Varying an antibody against 8-oxo-dGTP diphosphatase

The target is 8-oxo-dGTP diphosphatase from Sphingomonadales. The site consists mostly of loops, with helix and strand residues alongside, and mixes aromatic and charged side chains.

Target sequence: MHGDFLQKNPTNRIVVAAALMSPTGKVLLQRCPSGHPHAGLWEFPGGKVEKDETLETALIRELWEELGITIAARDLEPLVFSSDRDQRTSERSPYVILLYTCRFWDGEPRPLEGQEIAWFDRSTMDSLAMPPLDIPLAHKLNETR

Starting antibody Fv: VH: QVQLQESGPGLVKPSETLSLTCTVSGFSLTSAIVHWVRQAPGKGLEWLGVISYSGNTEYNTPFTSRLTISVDTSKNQFSLKLSSVTAADTAVYYCAREKNGTLKHWGQGTLVTVSS VL: EIVLTQSPDFQSVTPKEKVTITCRASQSVEKELHWYQQKPDQSPKLLIKHASILMSGIPSRFSGSGSGTDFTLTINSLEAEDAATYYCQQSYSNPLTFGQGTKLEIK

Structure prediction before any mutation:
Amino acid sequence: MHGDFLQKNPTNRIVVAAALMSPTGKVLLQRCPSGHPHAGLWEFPGGKVEKDETLETALIRELWEELGITIAARDLEPLVFSSDRDQRTSERSPYVILLYTCRFWDGEPRPLEGQEIAWFDRSTMDSLAMPPLDIPLAHKLNETR
Amino acid sequence: QVQLQESGPGLVKPSETLSLTCTVSGFSLTSAIVHWVRQAPGKGLEWLGVISYSGNTEYNTPFTSRLTISVDTSKNQFSLKLSSVTAADTAVYYCAREKNGTLKHWGQGTLVTVSS
Amino acid sequence: EIVLTQSPDFQSVTPKEKVTITCRASQSVEKELHWYQQKPDQSPKLLIKHASILMSGIPSRFSGSGSGTDFTLTINSLEAEDAATYYCQQSYSNPLTFGQGTKLEIK
């Protein structure tokens, strides 16, 4: 007889992010303005998963909020995740970033939250200043060329 | 008001290339995700493929070697080319605009007959 | 690919009758199932999106239900203008696929 497993509050915080890909293989990245903790770093657009959201719903909502684009869930393809490995020495929960690729969206991306956005060749992402958790995501994306 | 209109030759000879244009109006090009769907006479609907405003495409598997979908943003036009046609390609061809995952706006369709 | 099977293929109906059309998916499509009406020599018209959401301008006698693999379109108190072919369509995954259609005729 299977026992019931009680699920406690998860220790990892889940972040979803997207690699929006052009037909020529460029990827849209965003950079926080000065005065933010990661100011000047290029990152994949996305955000935290909220209560009662699926991963895809959260990513669709975040891309609408940040860029003003509409995405169907079927157009989000899982690629790779990156996670904190040594977060136990800090005061906050470790993060996991789940990266999806996306080749179809409705609308033109616009920087709706004061961020900067730009298109980059995948081959040049190794030279960009990125947050530590985004670096493995960019590396994996470059391998799928 | 959103409108889509297919155009092209109504008759194409076997082994040649079927070429159609979908002219769109009433919405920004930046919100265009356009699908091509066909319907053989008396038959059901068959999805051919999709193109985004930026030019990304995806084709239904049976058509990947013969089908090209493209966009000309300067003319508000989407195009379909299907090479090496046979009588089995005789159908009404539709372009349709996707909104929120559904095919909300359809052109009125254009019949293409493949015959000698 | 996801196969959609409609039932019945054809039905001849009397006005004012309640009509039920079913669509069964070969695997779960969650609520990503939509219904279209096509009259002769016309393009398809979207009636119901996401299983149950009636499109603006569509008469309230049309309704949809279901999730996962089993879906139903209902026409309550059929009118003569409802004579058409009806298609279900899934948008859960590419390729987009349609059911084979259900033709309704008026007796």

All structures here are computed rather than measured, so every binding effect is a prediction. Antibody residues are marked VH or VL and numbered sequentially along each chain; unmarked residues belong to the target. Each step is compared with the baseline, the best design so far.

1. Problem: VH Glu98 forms a salt bridge with Arg74, close to the like-charged Asp75. Does VH p.Glu98Thr improve binding, or is it a liability? Solution: It is a large predicted liability. The model finds no reliable pose, plausibly because threonine lacks the charge and reach to hold Arg74.

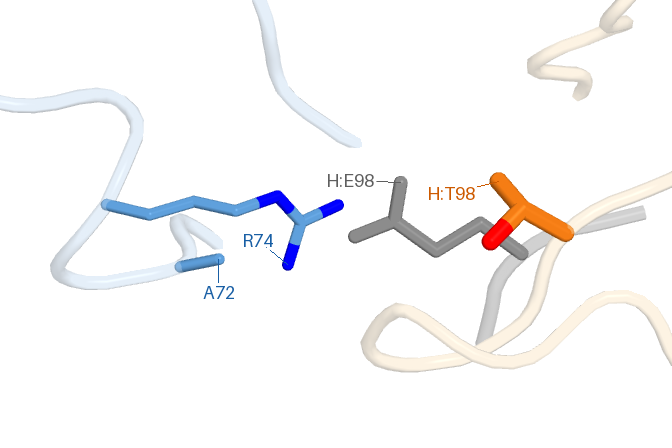
VH p.Glu98Thr, with the old side chain gray, the new one orange, and target Ala72 and Arg74 blue. The close-ups each come from a single predicted structure, whose polar contacts are dashed; the description keeps to bonds found in a majority of the models.

2. Problem: VH Ser31 rests against Asp106 and Gly107. Does binding rise after VH p.Ser31Gly? Solution: Yes, predicted binding rises, and this becomes the baseline. Glycine makes a backbone-to-backbone hydrogen bond with Gly107; its flexibility may help the two loops fit together.

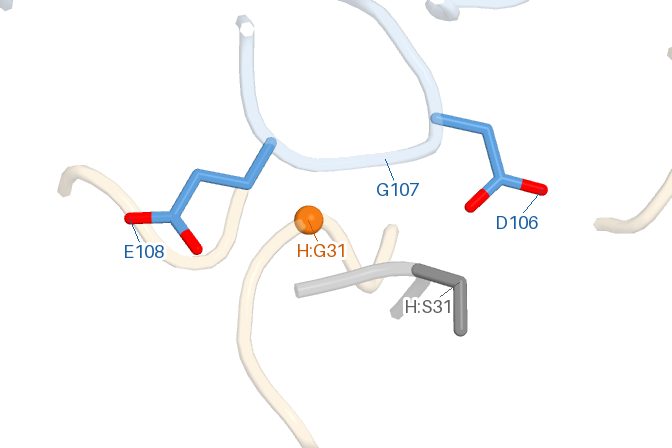
VH p.Ser31Gly beside target Asp106, Gly107 and Glu108.

3. Problem: VH Ser54 grazes Pro23, and VH Glu98 pairs with Arg74. Is VH p.Ser54Asp/p.Glu98Asp better, worse or the same as the baseline? Solution: Far worse, by prediction. No dependable pose emerges. The shorter acid may struggle to reach Arg74, though either replacement could be responsible.

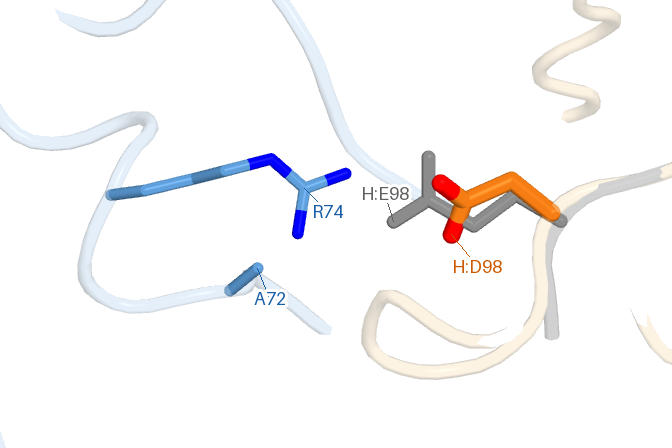
VH p.Glu98Asp, overlaid on the earlier pose, near target Ala72 and Arg74.

4. Problem: VH Glu58 forms a salt bridge with Arg103 and lies against Phe104. What does VH p.Glu58Gly do to binding? Solution: It reduces predicted binding. Glycine only brushes Phe104 and loses the salt bridge, the likely cost. The VH Gly101 backbone bond to Arg74 also disappears.

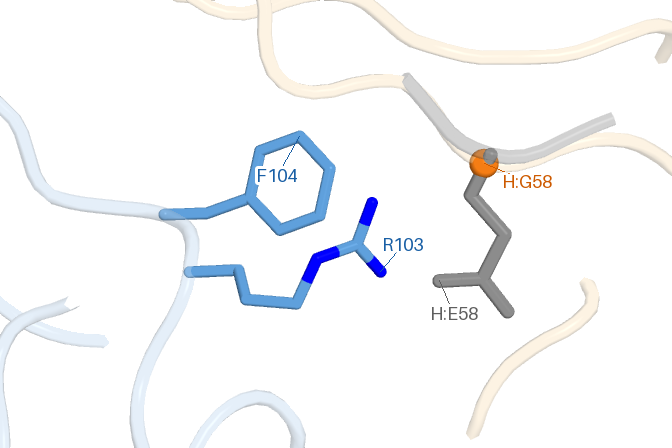
VH p.Glu58Gly beside target Arg103 and Phe104.

5. Problem: VH Ile51 skims Phe104, while the VH Gly101 backbone hydrogen-bonds to Arg74. Does VH p.Ile51Gln/p.Gly101Arg gain or lose affinity? Solution: It loses much predicted affinity. The model cannot place it reliably. A bulky positive side chain could crowd and repel Arg74, but neither replacement is tested alone.

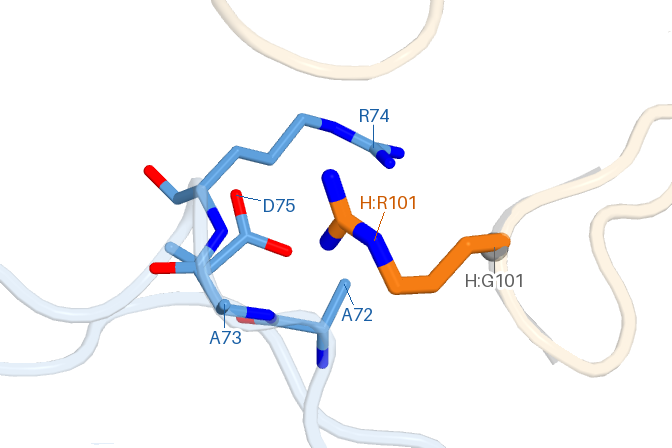
VH p.Gly101Arg, overlaid on the earlier pose, near target Ala72 through Asp75.

6. Problem: VH Asn56 hydrogen-bonds to the Met21 and Arg103 backbones, and VH Arg97 forms a salt bridge with Asp106. Could VH p.Asn56Gly/p.Arg97Lys boost binding? Solution: No, expected binding falls sharply. There is no trustworthy pose. Losing asparagine's bonding amide may be the cause, or lysine may substitute poorly for arginine.

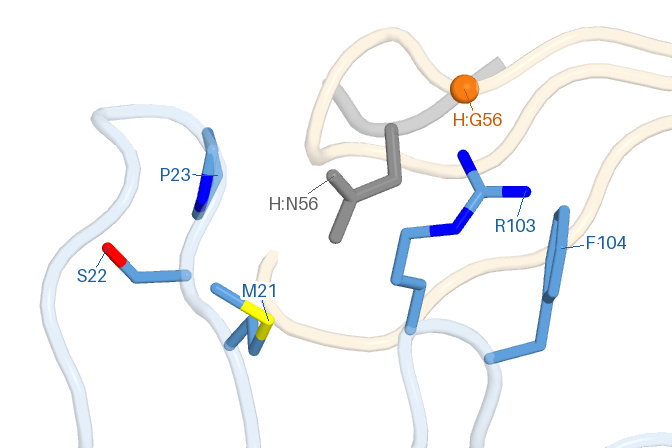
VH p.Asn56Gly among target Met21, Pro23, Arg103 and Phe104.

7. Problem: VL Ser91 hydrogen-bonds to Arg74 through its backbone. Is VL p.Ser91Gly an improvement or a liability? Solution: It improves predicted binding and joins the baseline. The same backbone bond persists, so the contacts do not explain the gain.

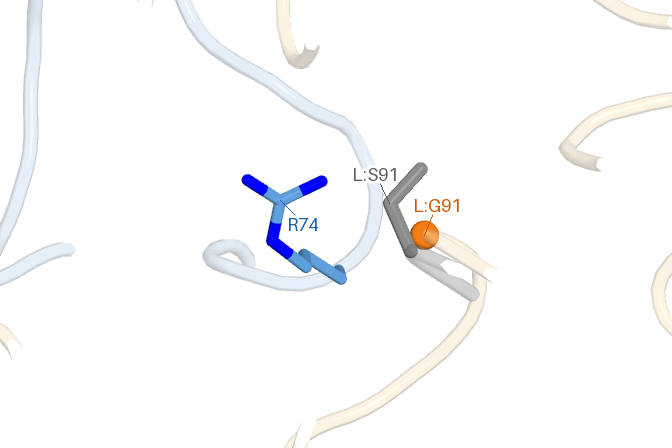
VL p.Ser91Gly beside target Arg74.

8. Problem: VH Gly31 shares a backbone hydrogen bond with Gly107. Does binding rise after VH p.Gly31Tyr? Solution: No, computed binding falls steeply. Tyrosine keeps that bond, leans on Gly107 and Glu108, and hydrogen-bonds to Glu108. These added contacts leave the fall unexplained; bulk may strain the loop.

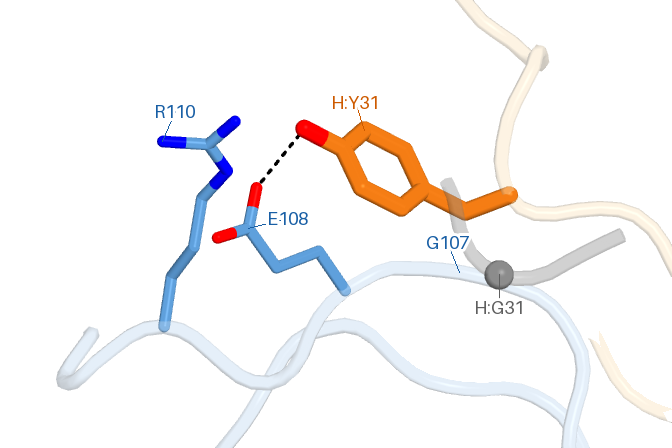
VH p.Gly31Tyr beside target Gly107, Glu108 and Arg110.

9. Problem: VH Ser54 now sits against Pro23, and VH Asn100 grazes Thr70. Is VH p.Ser54Met/p.Asn100Asp better, worse or the same? Solution: Far better, by prediction, and both replacements enter the baseline. Methionine nestles against Ser22, Pro23, Trp105 and Trp119, while VH Tyr53 gains packing and a hydrogen bond with Trp105. Aspartate still only grazes Thr70. Covering the largely nonpolar patch is a plausible explanation, but the credit belongs to the pair.

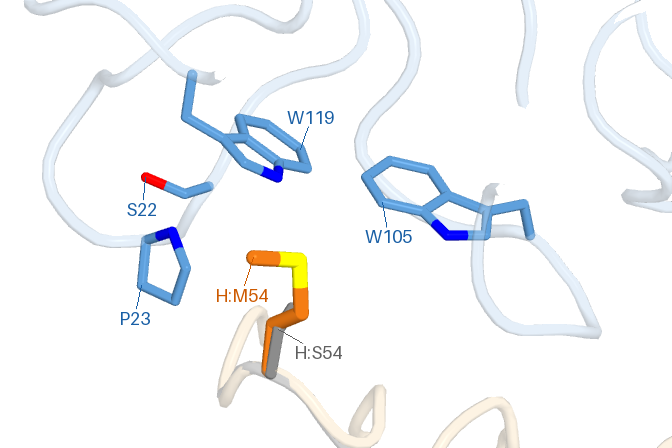
VH p.Ser54Met among target Ser22, Pro23, Trp105 and Trp119.

10. Problem: VH Ala32 brushes Asp106, and VH Glu98 pairs with Arg74. What is the consequence of VH p.Ala32Lys/p.Glu98Tyr? Solution: Reduced binding in the model. Lysine hardly engages Asp106, and tyrosine trades the salt bridge for a hydrogen bond and packing with Arg74, perhaps a poor exchange. VH Tyr53 also loses Trp105, and VH Lys99 loses a salt bridge with Asp106.

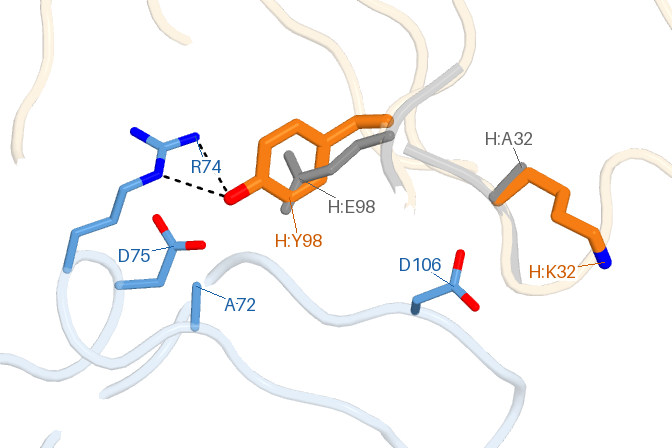
VH p.Ala32Lys/p.Glu98Tyr near target Ala72, Arg74, Asp75 and Asp106.

11. Problem: VH His35 skims Arg74, and VH Asn56 bonds to the Met21 and Arg103 backbones. Does VH p.His35Val/p.Asn56Met gain or lose affinity? Solution: Predicted affinity drops greatly. Valine makes no lasting contact. Methionine still touches Pro23, Arg103 and Phe104 but lacks the hydrogen bonds, which may contribute. VH Lys99 gains packing against Asp106, while VH Tyr53 loses Trp105 and VH Thr57 loses its backbone bond to Arg103.

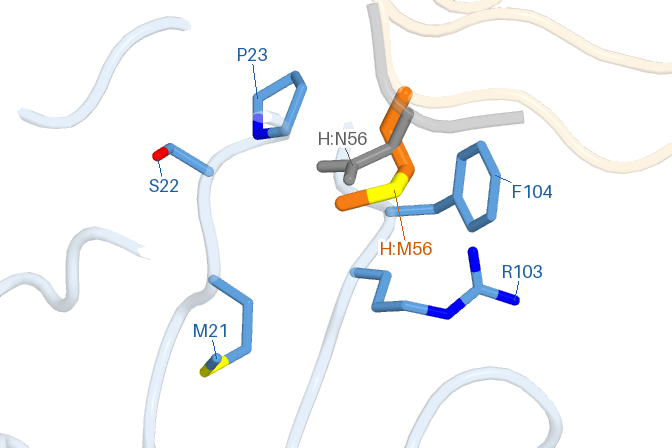
VH p.Asn56Met among target Met21, Pro23, Arg103 and Phe104.

12. Problem: VH Asn56 holds the target backbone, while VL Ser93 brushes Arg74. Could VH p.Asn56Tyr/VL p.Ser93Gln boost binding? Solution: No, it is expected to reduce it. Tyrosine spreads over Met21 through Pro23, Arg103 and Phe104, bonding to the Ser22 backbone instead; glutamine stays marginal. The VH Tyr53 contacts with Trp105 and the VH Thr57 bond to Arg103 vanish, suggesting a disturbed loop.

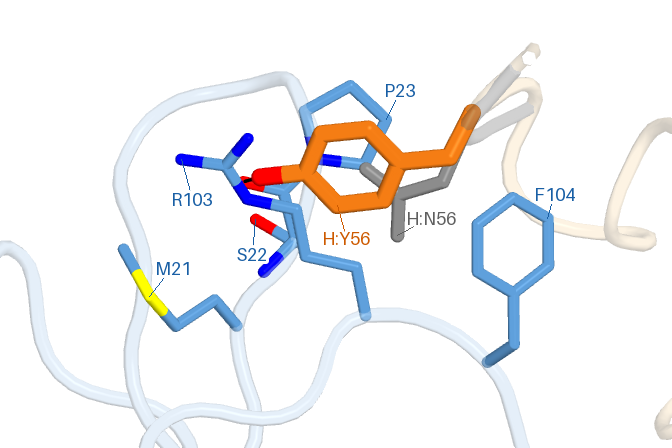
VH p.Asn56Tyr among target Met21, Ser22, Pro23, Arg103 and Phe104.

13. Problem: VH Gly31 bonds to Gly107, and VL Ile53 has no consistent target contact. Does VH p.Gly31Ser/VL p.Ile53Thr help, or is it a liability? Solution: It is a predicted liability. Serine keeps the bond and presses against Gly107, threonine remains uninvolved, and VH Tyr53 loses Trp105. This fits a preference for glycine without isolating it.

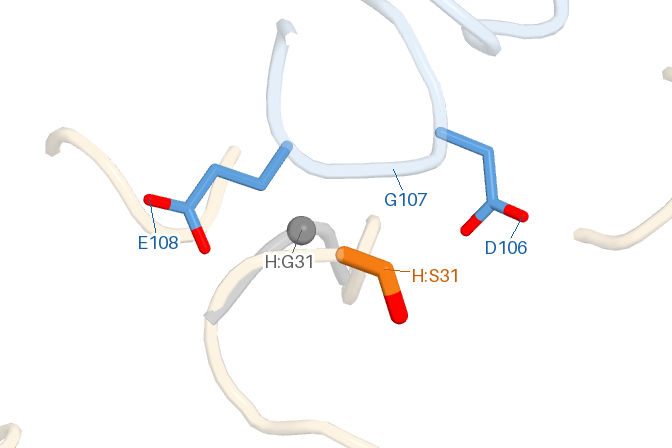
VH p.Gly31Ser beside target Asp106, Gly107 and Glu108.

14. Problem: VH Gly31 bonds to Gly107, and VH Lys99 pairs with Asp106. Does binding rise after VH p.Gly31Arg/p.Lys99Ala? Solution: No, modelled binding falls. Arginine keeps the backbone bond and adds packing and a Glu108 salt bridge, but alanine abandons Asp106 and VH Thr30 loses touch with Glu108. Either the added bulk or the lost charge pair could be responsible.

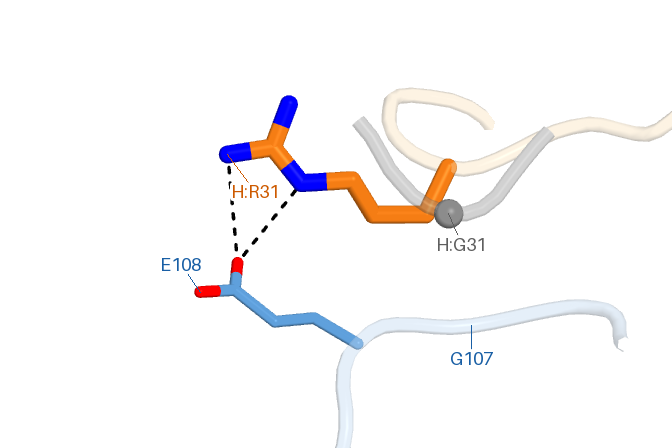
VH p.Gly31Arg beside target Gly107 and Glu108.

15. Problem: VH Val50 lies against Phe104. Is VH p.Val50Phe better, worse or the same? Solution: Far worse, by prediction. Phenylalanine still meets Phe104, and VL Asn94 gains a hydrogen bond to Asp75, but VH Tyr53 loses Trp105. The larger ring may shift the interface.

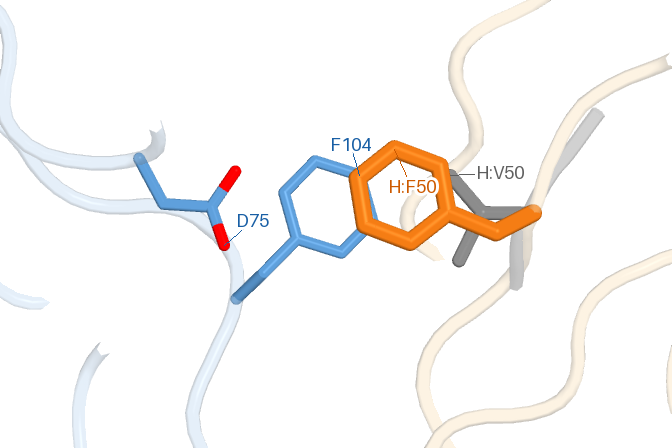
VH p.Val50Phe near target Asp75 and Phe104.

16. Problem: VH Ile33 rests on Phe104 and Trp105. How does VH p.Ile33Lys affect binding? Solution: It reduces predicted binding. Lysine retains both contacts and forms a salt bridge with Asp75, but sits near the positive Arg74. Repulsion and the cost of burying a charge may outweigh the new pairing.

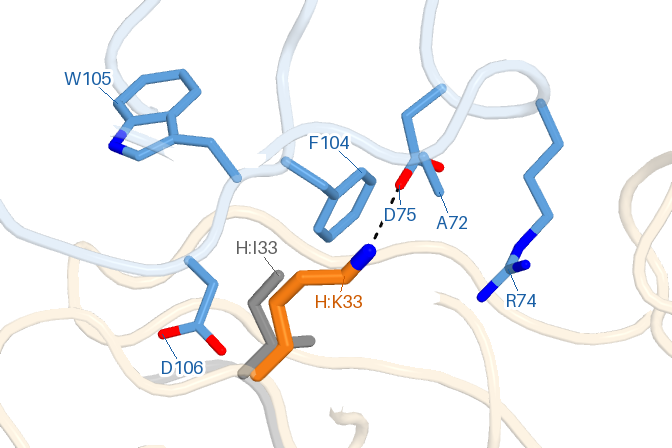
VH p.Ile33Lys among target Arg74, Asp75, Phe104 and Trp105.

17. Problem: VH Asn56 bonds to the Met21 and Arg103 backbones. Does VH p.Asn56Tyr alone gain or lose affinity? Solution: It loses predicted affinity. Tyrosine again packs broadly and bonds to the Ser22 backbone, while VH Thr57 loses its Arg103 bond. Wider contact apparently cannot replace the hydrogen-bond network around asparagine.

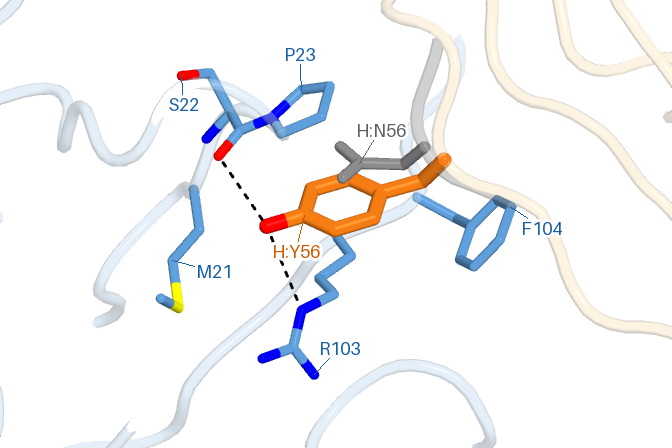
VH p.Asn56Tyr beside target Met21, Ser22, Pro23, Arg103 and Phe104.

The best design is the step 9 baseline, which ranks far above the start in predicted binding and has a confidently modelled interface. It carries VH p.Ser31Gly/p.Ser54Met/p.Asn100Asp and VL p.Ser91Gly.

Final sequence: VH: QVQLQESGPGLVKPSETLSLTCTVSGFSLTGAIVHWVRQAPGKGLEWLGVISYMGNTEYNTPFTSRLTISVDTSKNQFSLKLSSVTAADTAVYYCAREKDGTLKHWGQGTLVTVSS VL: EIVLTQSPDFQSVTPKEKVTITCRASQSVEKELHWYQQKPDQSPKLLIKHASILMSGIPSRFSGSGSGTDFTLTINSLEAEDAATYYCQQGYSNPLTFGQGTKLEIK

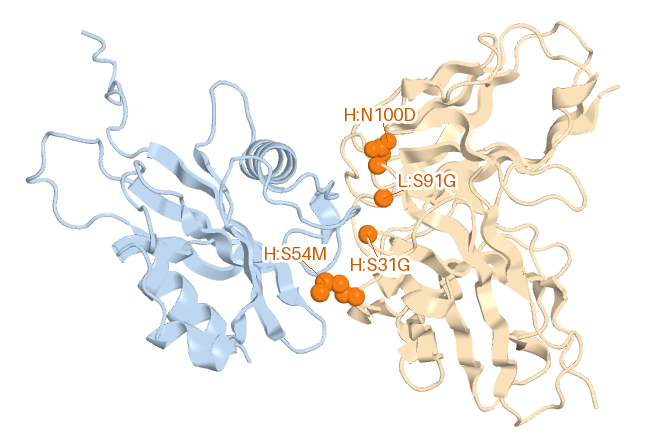
The final complex, with the target pale blue, the antibody pale orange, and side chains that differ from the start as orange spheres.

The predictions favor nonpolar cover for the target's aromatic patch: compact VH Ile33 and VH Val50 against Phe104, and VH Tyr53 and VH Met54 against Trp105, although the methionine is only tested together with VH Asp100. Beside them, the small amide of VH Asn56 bonds to the target backbone.

They also favor complementary charges: VH Glu58 for Arg103, VH Glu98 for Arg74, and VH Arg97 and VH Lys99 for Asp106. Glycine is preferred at VH 31 and VL 91, where the backbone does the bonding.

The changes to avoid, by these predictions, are bulk at VH 31 or VH 50, positive charge near Arg74, and replacing VH Asn56 or either glutamate, even when the substitute offers new contacts.